Q: The target is an Hsp20-type molecular chaperone from Halobacteria, possibly a single domain of it, and the binder is a nanobody, numbered sequentially rather than by an antibody scheme.

Target: MSALRDALSDLPDAVFADLLESETSYLLVLDLPGVTAETAELRVEKGRLVVEARRDKRLPAEFDYVREERPLFLDAEVPLPPDAVADEAEASMERGTLEIRLPKREAASERTIPITTGDEDA

Starting nanobody: QVQLVESGGGLVQPGGSLRLSCVDSRSISGRYFRNWYRQAPGKERELVAALFSSGKAIYADSVKGRFTISRDNAKNTVYLQMRDLKPEDTAVYYCNLEFPSRSYGDPWGQGTQVTVSS

This is the structural model for those sequences.
Amino acid sequence: MSALRDALSDLPDAVFADLLESETSYLLVLDLPGVTAETAELRVEKGRLVVEARRDKRLPAEFDYVREERPLFLDAEVPLPPDAVADEAEASMERGTLEIRLPKREAASERTIPITTGDEDA
Amino acid sequence: QVQLVESGGGLVQPGGSLRLSCVDSRSISGRYFRNWYRQAPGKERELVAALFSSGKAIYADSVKGRFTISRDNAKNTVYLQMRDLKPEDTAVYYCNLEFPSRSYGDPWGQGTQVTVSS
């Protein structure tokens, strides 16, 4: 949690994100306005989630920029939590919002180690 | 100063093919998009193809299945292979790079003219 929370604070100004957690999963929600599923790519590299996204900036023909700050290319890279199962991640895009669900790895089960007697009566 | 140089345009008949090249004199690290745009007379410049750092490509609907964007990193070159060209593809073609920290890509160069007519 803390490494991921810290990494999210380092995202570029144009990428806002929420991190949510349940008993079984993480949910990462990124605002990527103007991006569609076709113009975005989500992948895992070296234990990190990488999002690359491109958007169009259209404006009506009668307007000129006075101030142009919105990037065409949106880039985010965050570490995976150590208990996240990246192979089971699910992502969806709706109206410029990317939701990434990361299941948590099950904790190692408690188990009882049986103790056997070494009797050999032959 | 312009550091991207487009070439490979020309006059071709409908159904023909051309390969455009874009040579970058820079050595750039990090993630960025390599793009091809085009502008026909009297129209706005439009994205034709973009190449993600991973090598994934996206295309305008009007060129899907006919155009292929690719790169050769050893030569600092981006290509646009155009097949089955149509008169509607007539335009000046431009390449540029787009970086995450900028609101716009590189300055536009002169481009390379593609003309498709019989």
């Amino acid at each position: 949690m803390s490494a991921l929370r810290d990494a999210l604070s380092d995202l570029p100004d144009a990428v806002f994100a929420d991190l949510l957690e349940s008993e079984t999963s993480y949910l990462l929600v990124l605002d990527l306005p103007g991006v569609t599923a076709e113009t975005a790519e989500l992948r895992v590299e070296k234990g990190r989630l990488v999002v690359e996204a491109r958007r169009d900036k259209r404006l009506p023909a009668e307007f000129d920029y006075v101030r142009e700050e919105r990037p065409l290319f949106l880039d985010a890279e965050v570490p995976l939590p150590p208990d996240a199962v990246a192979d089971e991640a699910e992502a969806s895009m709706e109206r410029g919002t990317l939701e990434i669900r990361l299941p948590k790895r099950e904790a190692a089960s408690e188990r009882t180690i049986p103790i056997t007697t070494g009797d050999e009566d032959a | 100063q312009v550091q991207l140089v487009e070439s490979g345009g020309g006059l071709v008949q409908p159904g023909g093919s051309l390969r455009l090249s874009c040579v970058d004199s820079r050595s750039i690290s990090g993630r960025y998009f390599r793009n091809w745009y085009r502008q026909a007379p009297g129209k706005e410049r439009e994205l034709v193809a973009a190449l993600f750092s991973s090598g994934k490509a996206i295309y305008a609907d009007s060129v899907k299945g006919r155009f292929t964007i690719s790169r050769d990193n050893a030569k600092n070159t981006v290509y646009l292979q155009m097949r089955d060209l149509k008169p509607e593809d007539t335009a000046v073609y431009y390449c540029n790079l787009e970086f995450p920290s900028r609101s716009y890509g590189d300055p536009w160069g002169q481009g390379t003219q593609v003309t498709v007519s019989s």

Where is the site?

A: It covers target strands around Ala40 to Glu45, Glu52 to Arg54 and Phe73 to Asp75, plus neighbouring loops. The surface is largely acidic, with scattered arginines and hydrophobic side chains. All structures and changes in binding here are predictions, not measurements.

Q: What does p.Phe52Arg/p.Lys56Tyr/p.Glu98Leu do to the nanobody?

A: In CDR2, Phe52 packs against target Thr39 to Glu41 and Glu52, and Lys56 hydrogen-bonds to the target's Ala40 backbone. Glu98, in CDR3, forms a salt bridge with target Arg54. The variant is predicted to bind far worse, with no reliable pose. Losing the aromatic ring may matter, but three simultaneous changes obscure the cause.

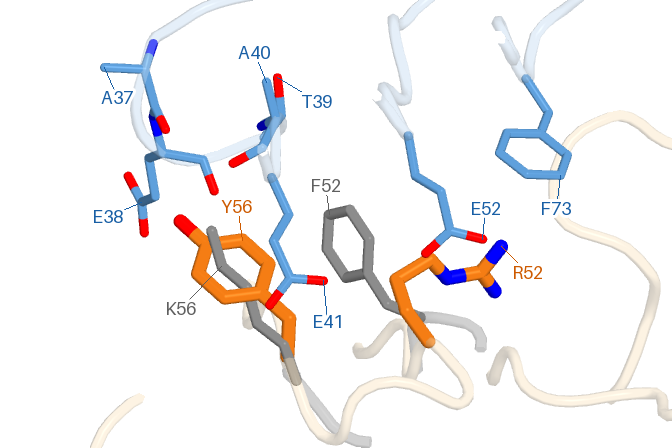
Replacements p.Phe52Arg/p.Lys56Tyr are overlaid on the earlier pose near target Ala40, Glu41 and Glu52, with old side chains gray, new ones orange and target residues blue. In every panel, a dashed line is a polar contact in that particular model; the text goes by what most predictions agree on, which may be fewer bonds.

Q: And p.Tyr32Pro/p.Lys56Phe/p.Ser101Asn?

A: Tyr32, in CDR1, grazes target Phe73, Lys56 contacts target Ala40 and Glu41, and Ser101, in CDR3, has no stable partner. Predicted affinity is higher, so this becomes the current lead. Pro32 makes no lasting contact, while Phe56 rests on target Ala40 and Glu41. Asn101 touches target Pro12 and hydrogen-bonds to Asp75 and the Phe73 backbone. Those bonds plausibly anchor CDR3, though no replacement is tested alone.

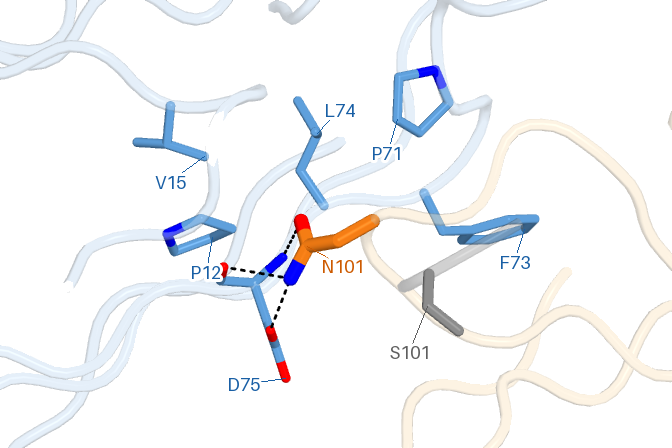
The p.Ser101Asn replacement is shown with target Pro12, Phe73 and Asp75.

Q: What about p.Ser53Thr?

A: Ser53, in CDR2, hydrogen-bonds to target Glu52. This variant ranks better and is carried forward. Thr53 keeps that bond, adds another through its backbone and packs against the same glutamate. Nearby, binder Asn35 and Phe52 gain contacts with target Arg54. Threonine's extra methyl probably steadies the loop while preserving the hydroxyl.

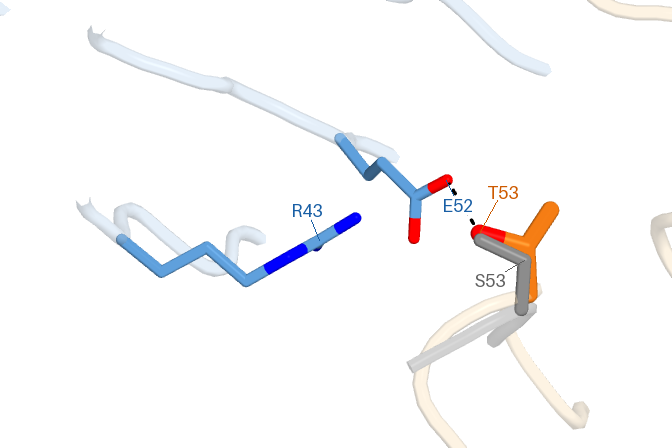
Target Arg43 and Glu52 are drawn beside p.Ser53Thr.

Q: How does p.Asn35His fare?

A: Asn35, in CDR1, hydrogen-bonds to target Arg54 and touches Phe73. The variant is a much poorer predicted binder. His35 still meets target Phe73 but loses the hydrogen bond, suggesting that the bulkier ring cannot place an acceptor where the small amide does.

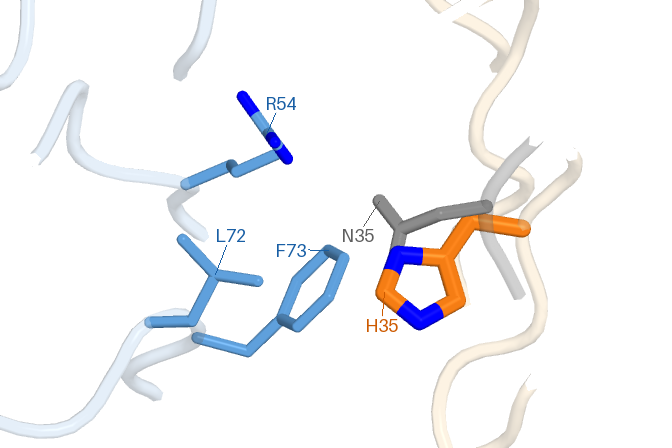
The p.Asn35His replacement appears with target Arg54, Leu72 and Phe73.

Q: What happens with p.Phe52Asn/p.Ser54Gly/p.Glu98Pro?

A: Phe52 now spans target Thr39 to Glu41, Glu52 to Arg54, and Phe73. Ser54, in CDR2, hydrogen-bonds to target Glu41, and Glu98 lies against target Phe73. Predicted affinity is far lower, and no dependable pose emerges. Asparagine probably covers too little surface, while glycine and proline could disturb their loops.

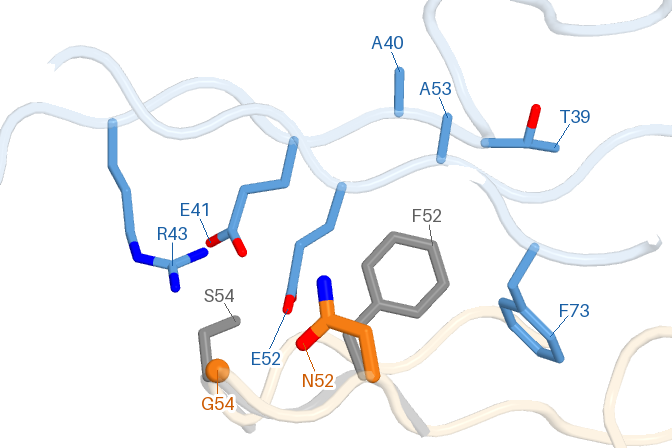
An overlay on the earlier pose shows p.Phe52Asn/p.Ser54Gly near target Glu41, Glu52 and Phe73.

Q: And p.Phe33Lys/p.Phe52Ile/p.Ser54Trp?

A: Phe33, in CDR1, shares target Glu52 and Phe73 with Phe52, while Ser54 bonds to target Glu41. This ranks far worse, and its placement is uncertain. Removing both rings may dismantle the central packing, although the bulky tryptophan could contribute.

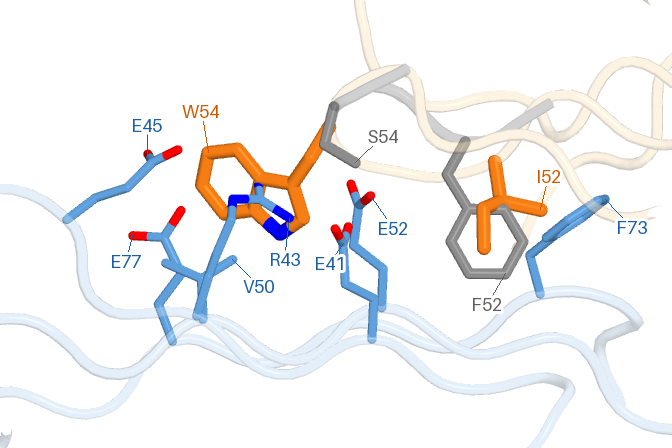
Target Glu41, Arg43 and Phe73 accompany p.Phe52Ile/p.Ser54Trp, overlaid on the earlier pose.

Q: What of p.Phe52Leu/p.Thr53Asn/p.Asn101Ile?

A: Phe52 supplies broad packing, Thr53 bonds to target Glu52, and Asn101 bonds to target Phe73 and Asp75. The variant is predicted to bind much worse and finds no convincing pose. Isoleucine's side chain cannot hydrogen-bond and leucine lacks a flat face, so several anchors may weaken together.

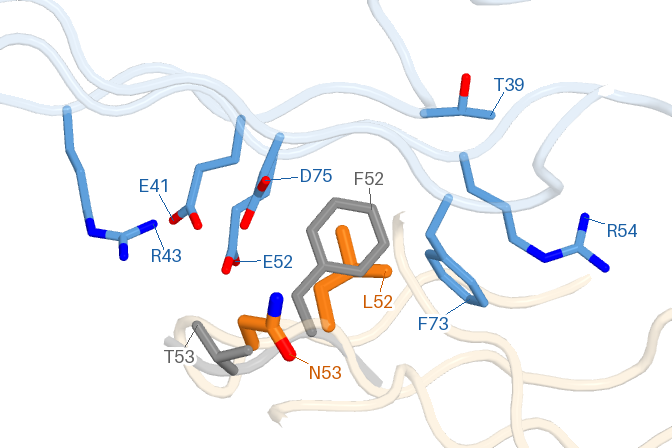
The earlier pose frames p.Phe52Leu/p.Thr53Asn with target Glu52, Arg54 and Phe73.

Q: How about p.Phe33Leu/p.Glu98Ala/p.Tyr104Gln?

A: Phe33 and Glu98 both lean on target Phe73, and Tyr104, in CDR3, only brushes target Glu68. Predicted affinity is much lower, with no trustworthy pose. Shrinking two neighbours of target Phe73 may leave its ring poorly covered.

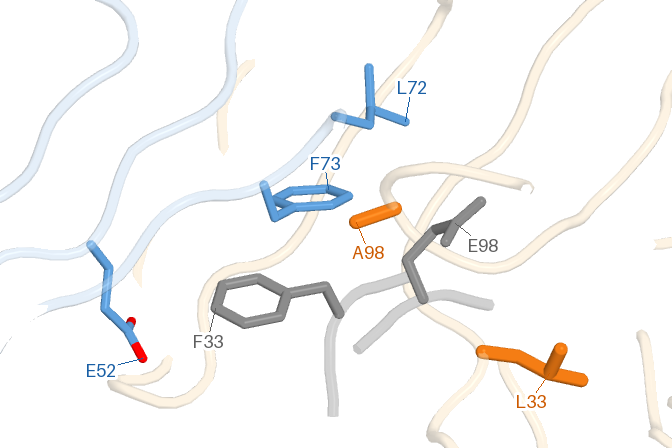
Replacements p.Phe33Leu/p.Glu98Ala are set on the earlier pose beside target Glu52, Leu72 and Phe73.

Q: What does p.Phe33Ile/p.Ser103Thr do?

A: Phe33 contacts target Glu52 and Phe73. Ser103, in CDR3, touches target Glu68 and Glu69 and bonds to the Glu68 backbone. The result is a far poorer predicted binder. The nanobody shifts, and neither new residue holds a steady contact. Hydrophobicity alone may be insufficient at position 33, though Thr103 could share the blame.

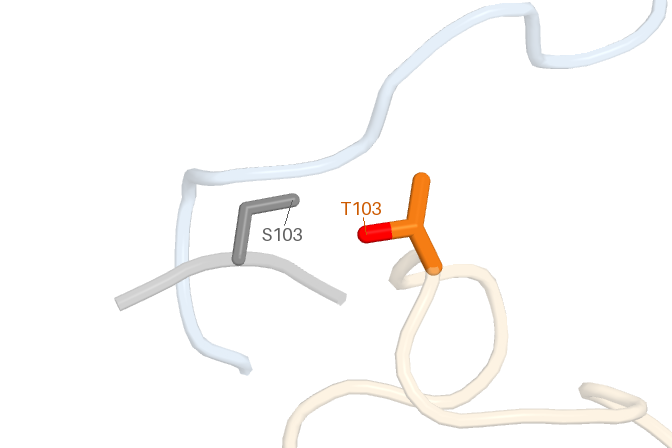
The p.Ser103Thr replacement is shown with the old binder laid onto the new pose and no target residue close enough to draw.

Q: And p.Ser54Glu/p.Ser103His?

A: Ser54 hydrogen-bonds to target Glu41, and Ser103 to the target's Glu68 backbone. The variant is predicted to bind better and becomes the current lead. Both bonds disappear, but Glu54 packs against target Arg43, His103 lies along target Glu68 and Glu69, and Thr53 gains a bond to target Arg43. Better engagement of that arginine may outweigh Glu54's proximity to the like-charged target Glu45, but the two replacements cannot be separated.

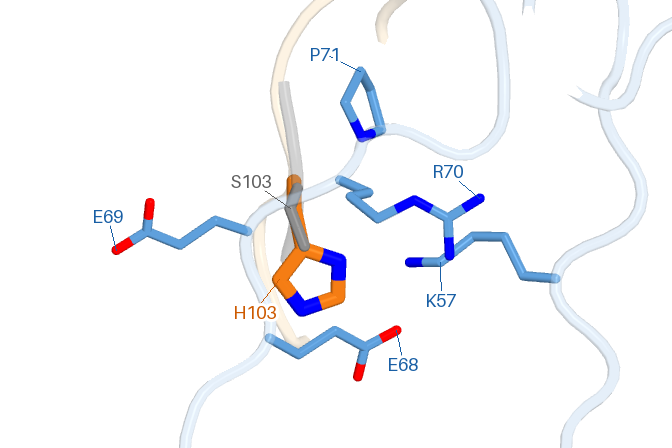
Target Lys57, Glu68 and Glu69 are drawn around p.Ser103His.

Q: What about p.Phe52Met alone?

A: In the current lead, Phe52 packs against target Glu52, Ala53, Arg54 and Phe73. The variant ranks much worse. Met52 retains these contacts except the one with target Arg54. A flexible chain probably cannot reproduce the broad, rigid ring, which also suits packing against arginine.

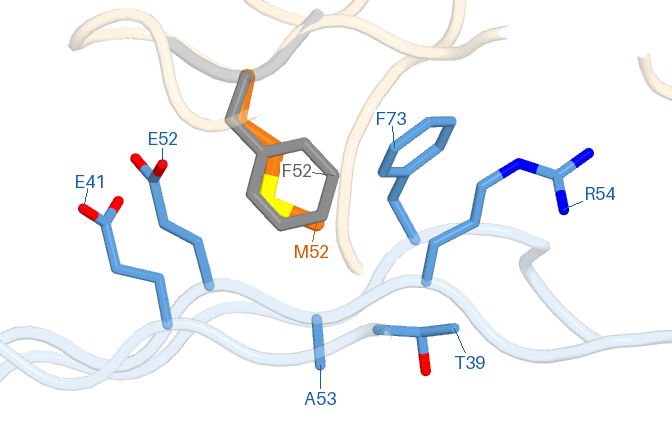
The p.Phe52Met replacement appears among target Glu52, Ala53, Arg54 and Phe73.

Q: How does p.Asn35Lys/p.Asn96Arg/p.His103Tyr fare?

A: Asn35 bonds to target Arg54, Asn96 in CDR3 skims target Leu72, and His103 contacts target Glu68 and Glu69. Predicted affinity is far lower, and the pose is unresolved. Lysine cannot accept the arginine's hydrogen bond, and the added positive charges may repel it.

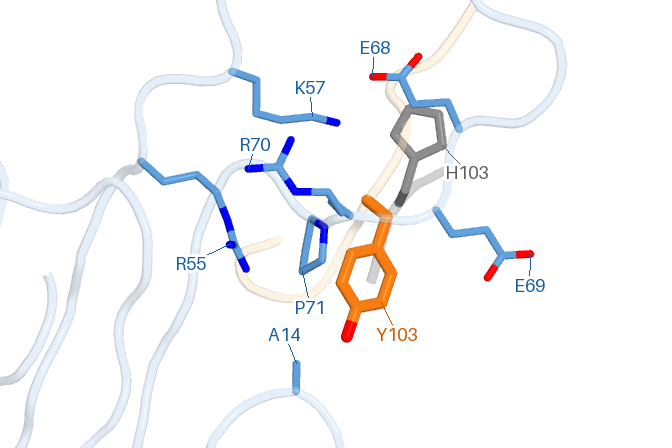
An overlay on the earlier pose shows p.His103Tyr near target Lys57, Glu68 and Glu69.

Q: And p.Thr53Tyr?

A: Thr53 hydrogen-bonds to target Arg43 and Glu52. This is a much poorer predicted binder. Tyr53 loses those bonds and hardly reaches target Glu52, and a new salt bridge from binder Glu54 to target Arg43 does not compensate. Tyrosine's hydroxyl probably sits too far from the backbone to do threonine's job.

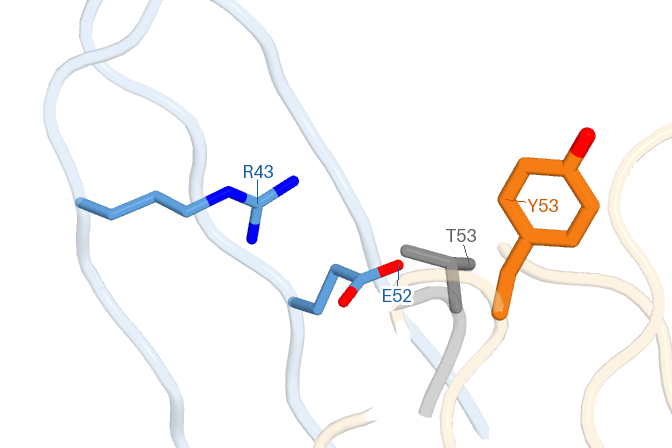
The p.Thr53Tyr replacement is drawn with target Arg43 and Glu52.

Q: What happens with p.Thr53Asp/p.Glu54Tyr/p.Ile58Trp?

A: Thr53 bonds to target Arg43 and Glu52, Glu54 rests on target Arg43, and Ile58, also in CDR2, touches target Thr39 and Arg54. The variant ranks far worse, without a credible pose. Aspartate may be repelled by target Glu52, and the two large rings could crowd the interface.

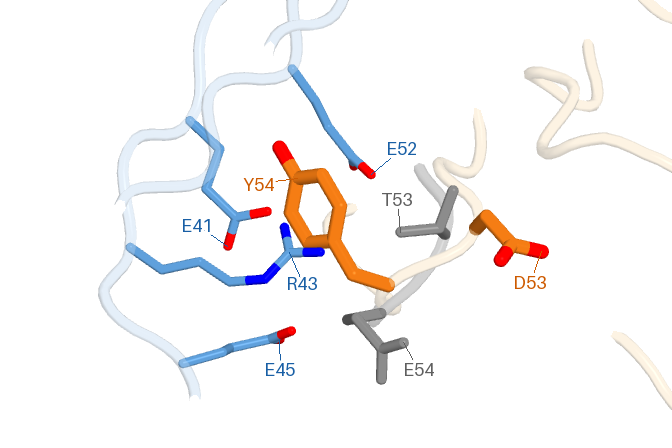
Target Arg43, Glu45 and Glu52 accompany p.Thr53Asp/p.Glu54Tyr, overlaid on the earlier pose.

Q: What of p.Thr53Asp/p.Phe56Leu?

A: Thr53 links target Arg43 and Glu52, while Phe56 covers target Ala40 and Glu41. The pair is predicted to bind far worse, with no settled placement. Charge repulsion from Asp53 is again plausible, but reduced packing by Leu56 cannot be excluded.

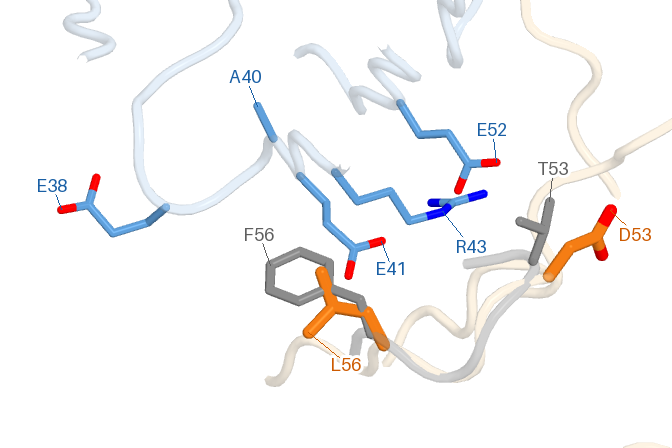
The earlier pose frames p.Thr53Asp/p.Phe56Leu with target Ala40, Glu41 and Glu52.

Q: How about p.Asn96Tyr/p.Glu98His/p.Arg102Ser?

A: Within CDR3, Glu98 packs against target Phe73, while Asn96 and Arg102 only graze target Leu72 and Pro71, respectively. Predicted affinity is much lower, and no reliable pose appears. These modest contacts do not explain so large a drop; a change in loop shape is one possibility.

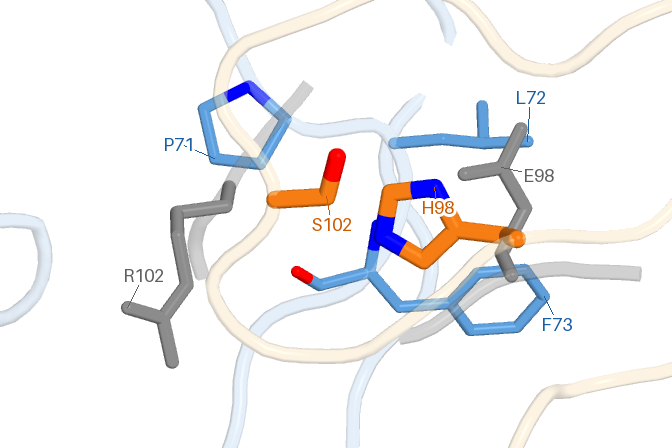
Replacements p.Glu98His/p.Arg102Ser are set on the earlier pose beside target Pro71, Leu72 and Phe73.

Q: And p.Phe52His/p.Glu54Tyr?

A: Phe52 lies across target Glu52 to Arg54 and Phe73, and Glu54 meets target Arg43. This ranks much worse and lacks a well-defined pose. Histidine may be too small and polar despite being aromatic, though Tyr54 also removes a negative charge beside the arginine.

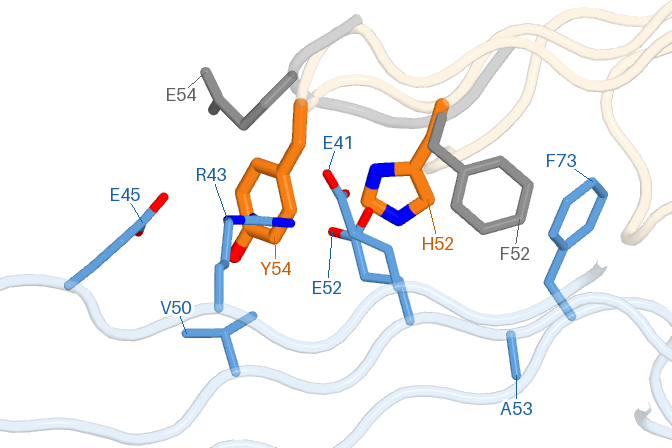
An overlay on the earlier pose shows p.Phe52His/p.Glu54Tyr near target Arg43, Glu52 and Phe73.

Q: What does p.Asn101Ser/p.His103Ser do?

A: Asn101 bonds to target Phe73 and Asp75, and His103 contacts target Glu68 and Glu69. Restoring both starting serines gives a far poorer predicted binder. Ser101 has no stable partner, Ser103 reaches only target Glu69, and binder Asn35 loses its bond to target Arg54. The CDR3 contacts may therefore help seat the whole nanobody.

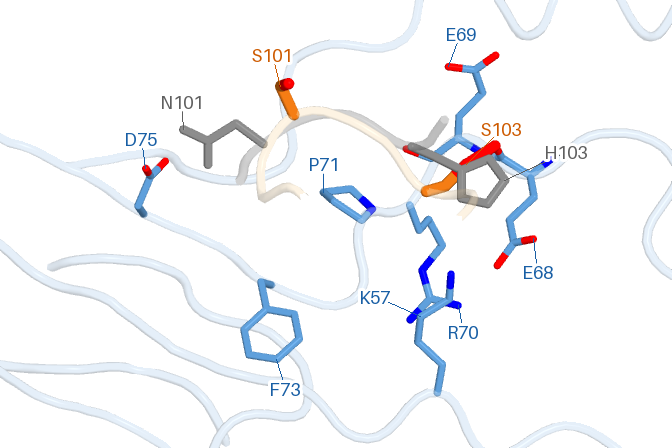
Target Glu68, Glu69, Phe73 and Asp75 are drawn with p.Asn101Ser/p.His103Ser.

Q: What about p.Phe33Val/p.Ala50Leu?

A: Phe33 packs against target Glu52 and Phe73, and Ala50, in CDR2, lightly touches target Arg54 and Phe73. The variant is predicted to bind much worse, and its pose is uncertain. Valine may leave a gap that leucine, added elsewhere, cannot fill.

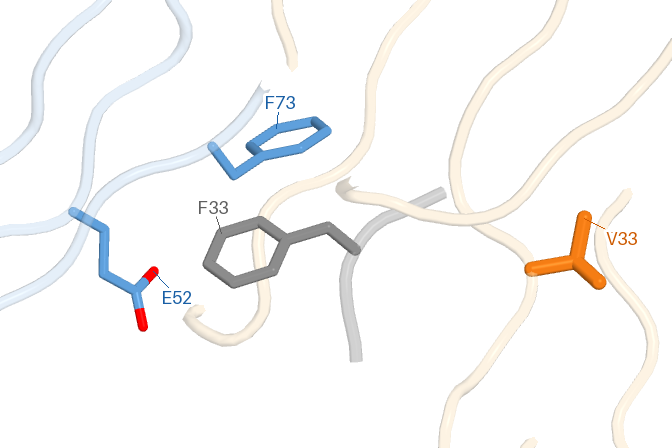
The p.Phe33Val replacement is overlaid on the earlier pose beside target Glu52 and Phe73.

Q: Which design is best overall?

A: The current lead, carrying p.Tyr32Pro/p.Ser53Thr/p.Ser54Glu/p.Lys56Phe/p.Ser101Asn/p.Ser103His. It ranks far better than the start, and its interface is predicted with confidence.

Final nanobody: QVQLVESGGGLVQPGGSLRLSCVDSRSISGRPFRNWYRQAPGKERELVAALFTEGFAIYADSVKGRFTISRDNAKNTVYLQMRDLKPEDTAVYYCNLEFPNRHYGDPWGQGTQVTVSS

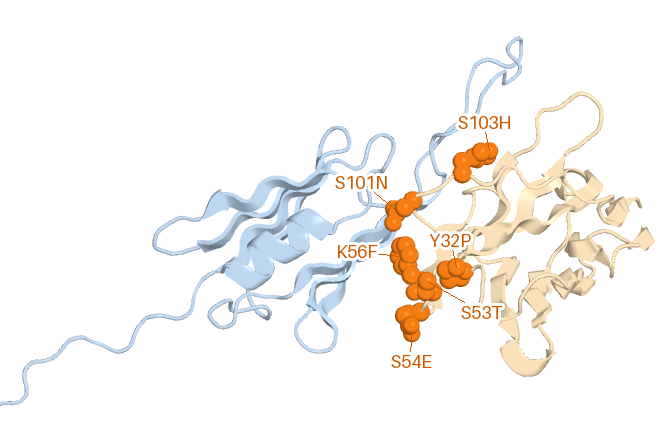
The whole final complex shows the target in pale blue, the binder in pale orange and side chains that differ from the start as orange spheres.

Q: What does this target want from a binder?

A: The predictions favor aromatic packing around target Phe73 and Glu52, bordered by short polar side chains that form hydrogen bonds. Single replacements give the clearest evidence: the binder does best with phenylalanine at 52, threonine at 53 to engage target Glu52 and Arg43, and asparagine at 35 to accept a bond from target Arg54.

Combined replacements, less conclusively, support binder Phe33 and Glu98 against target Phe73, Asn101 bonding to target Asp75, Phe56 over target Ala40 and Glu41, Glu54 beside target Arg43, and His103 along target Glu68 and Glu69.

The predictions argue against trading the binder's Phe33 or Phe52 for aliphatic or polar residues, enlarging position 35, or putting bulk or negative charge at 53. Although the target is acidic, its Arg43 and Arg54 lie within the site, and every variant introducing lysine or arginine ranks far worse, albeit always alongside other changes.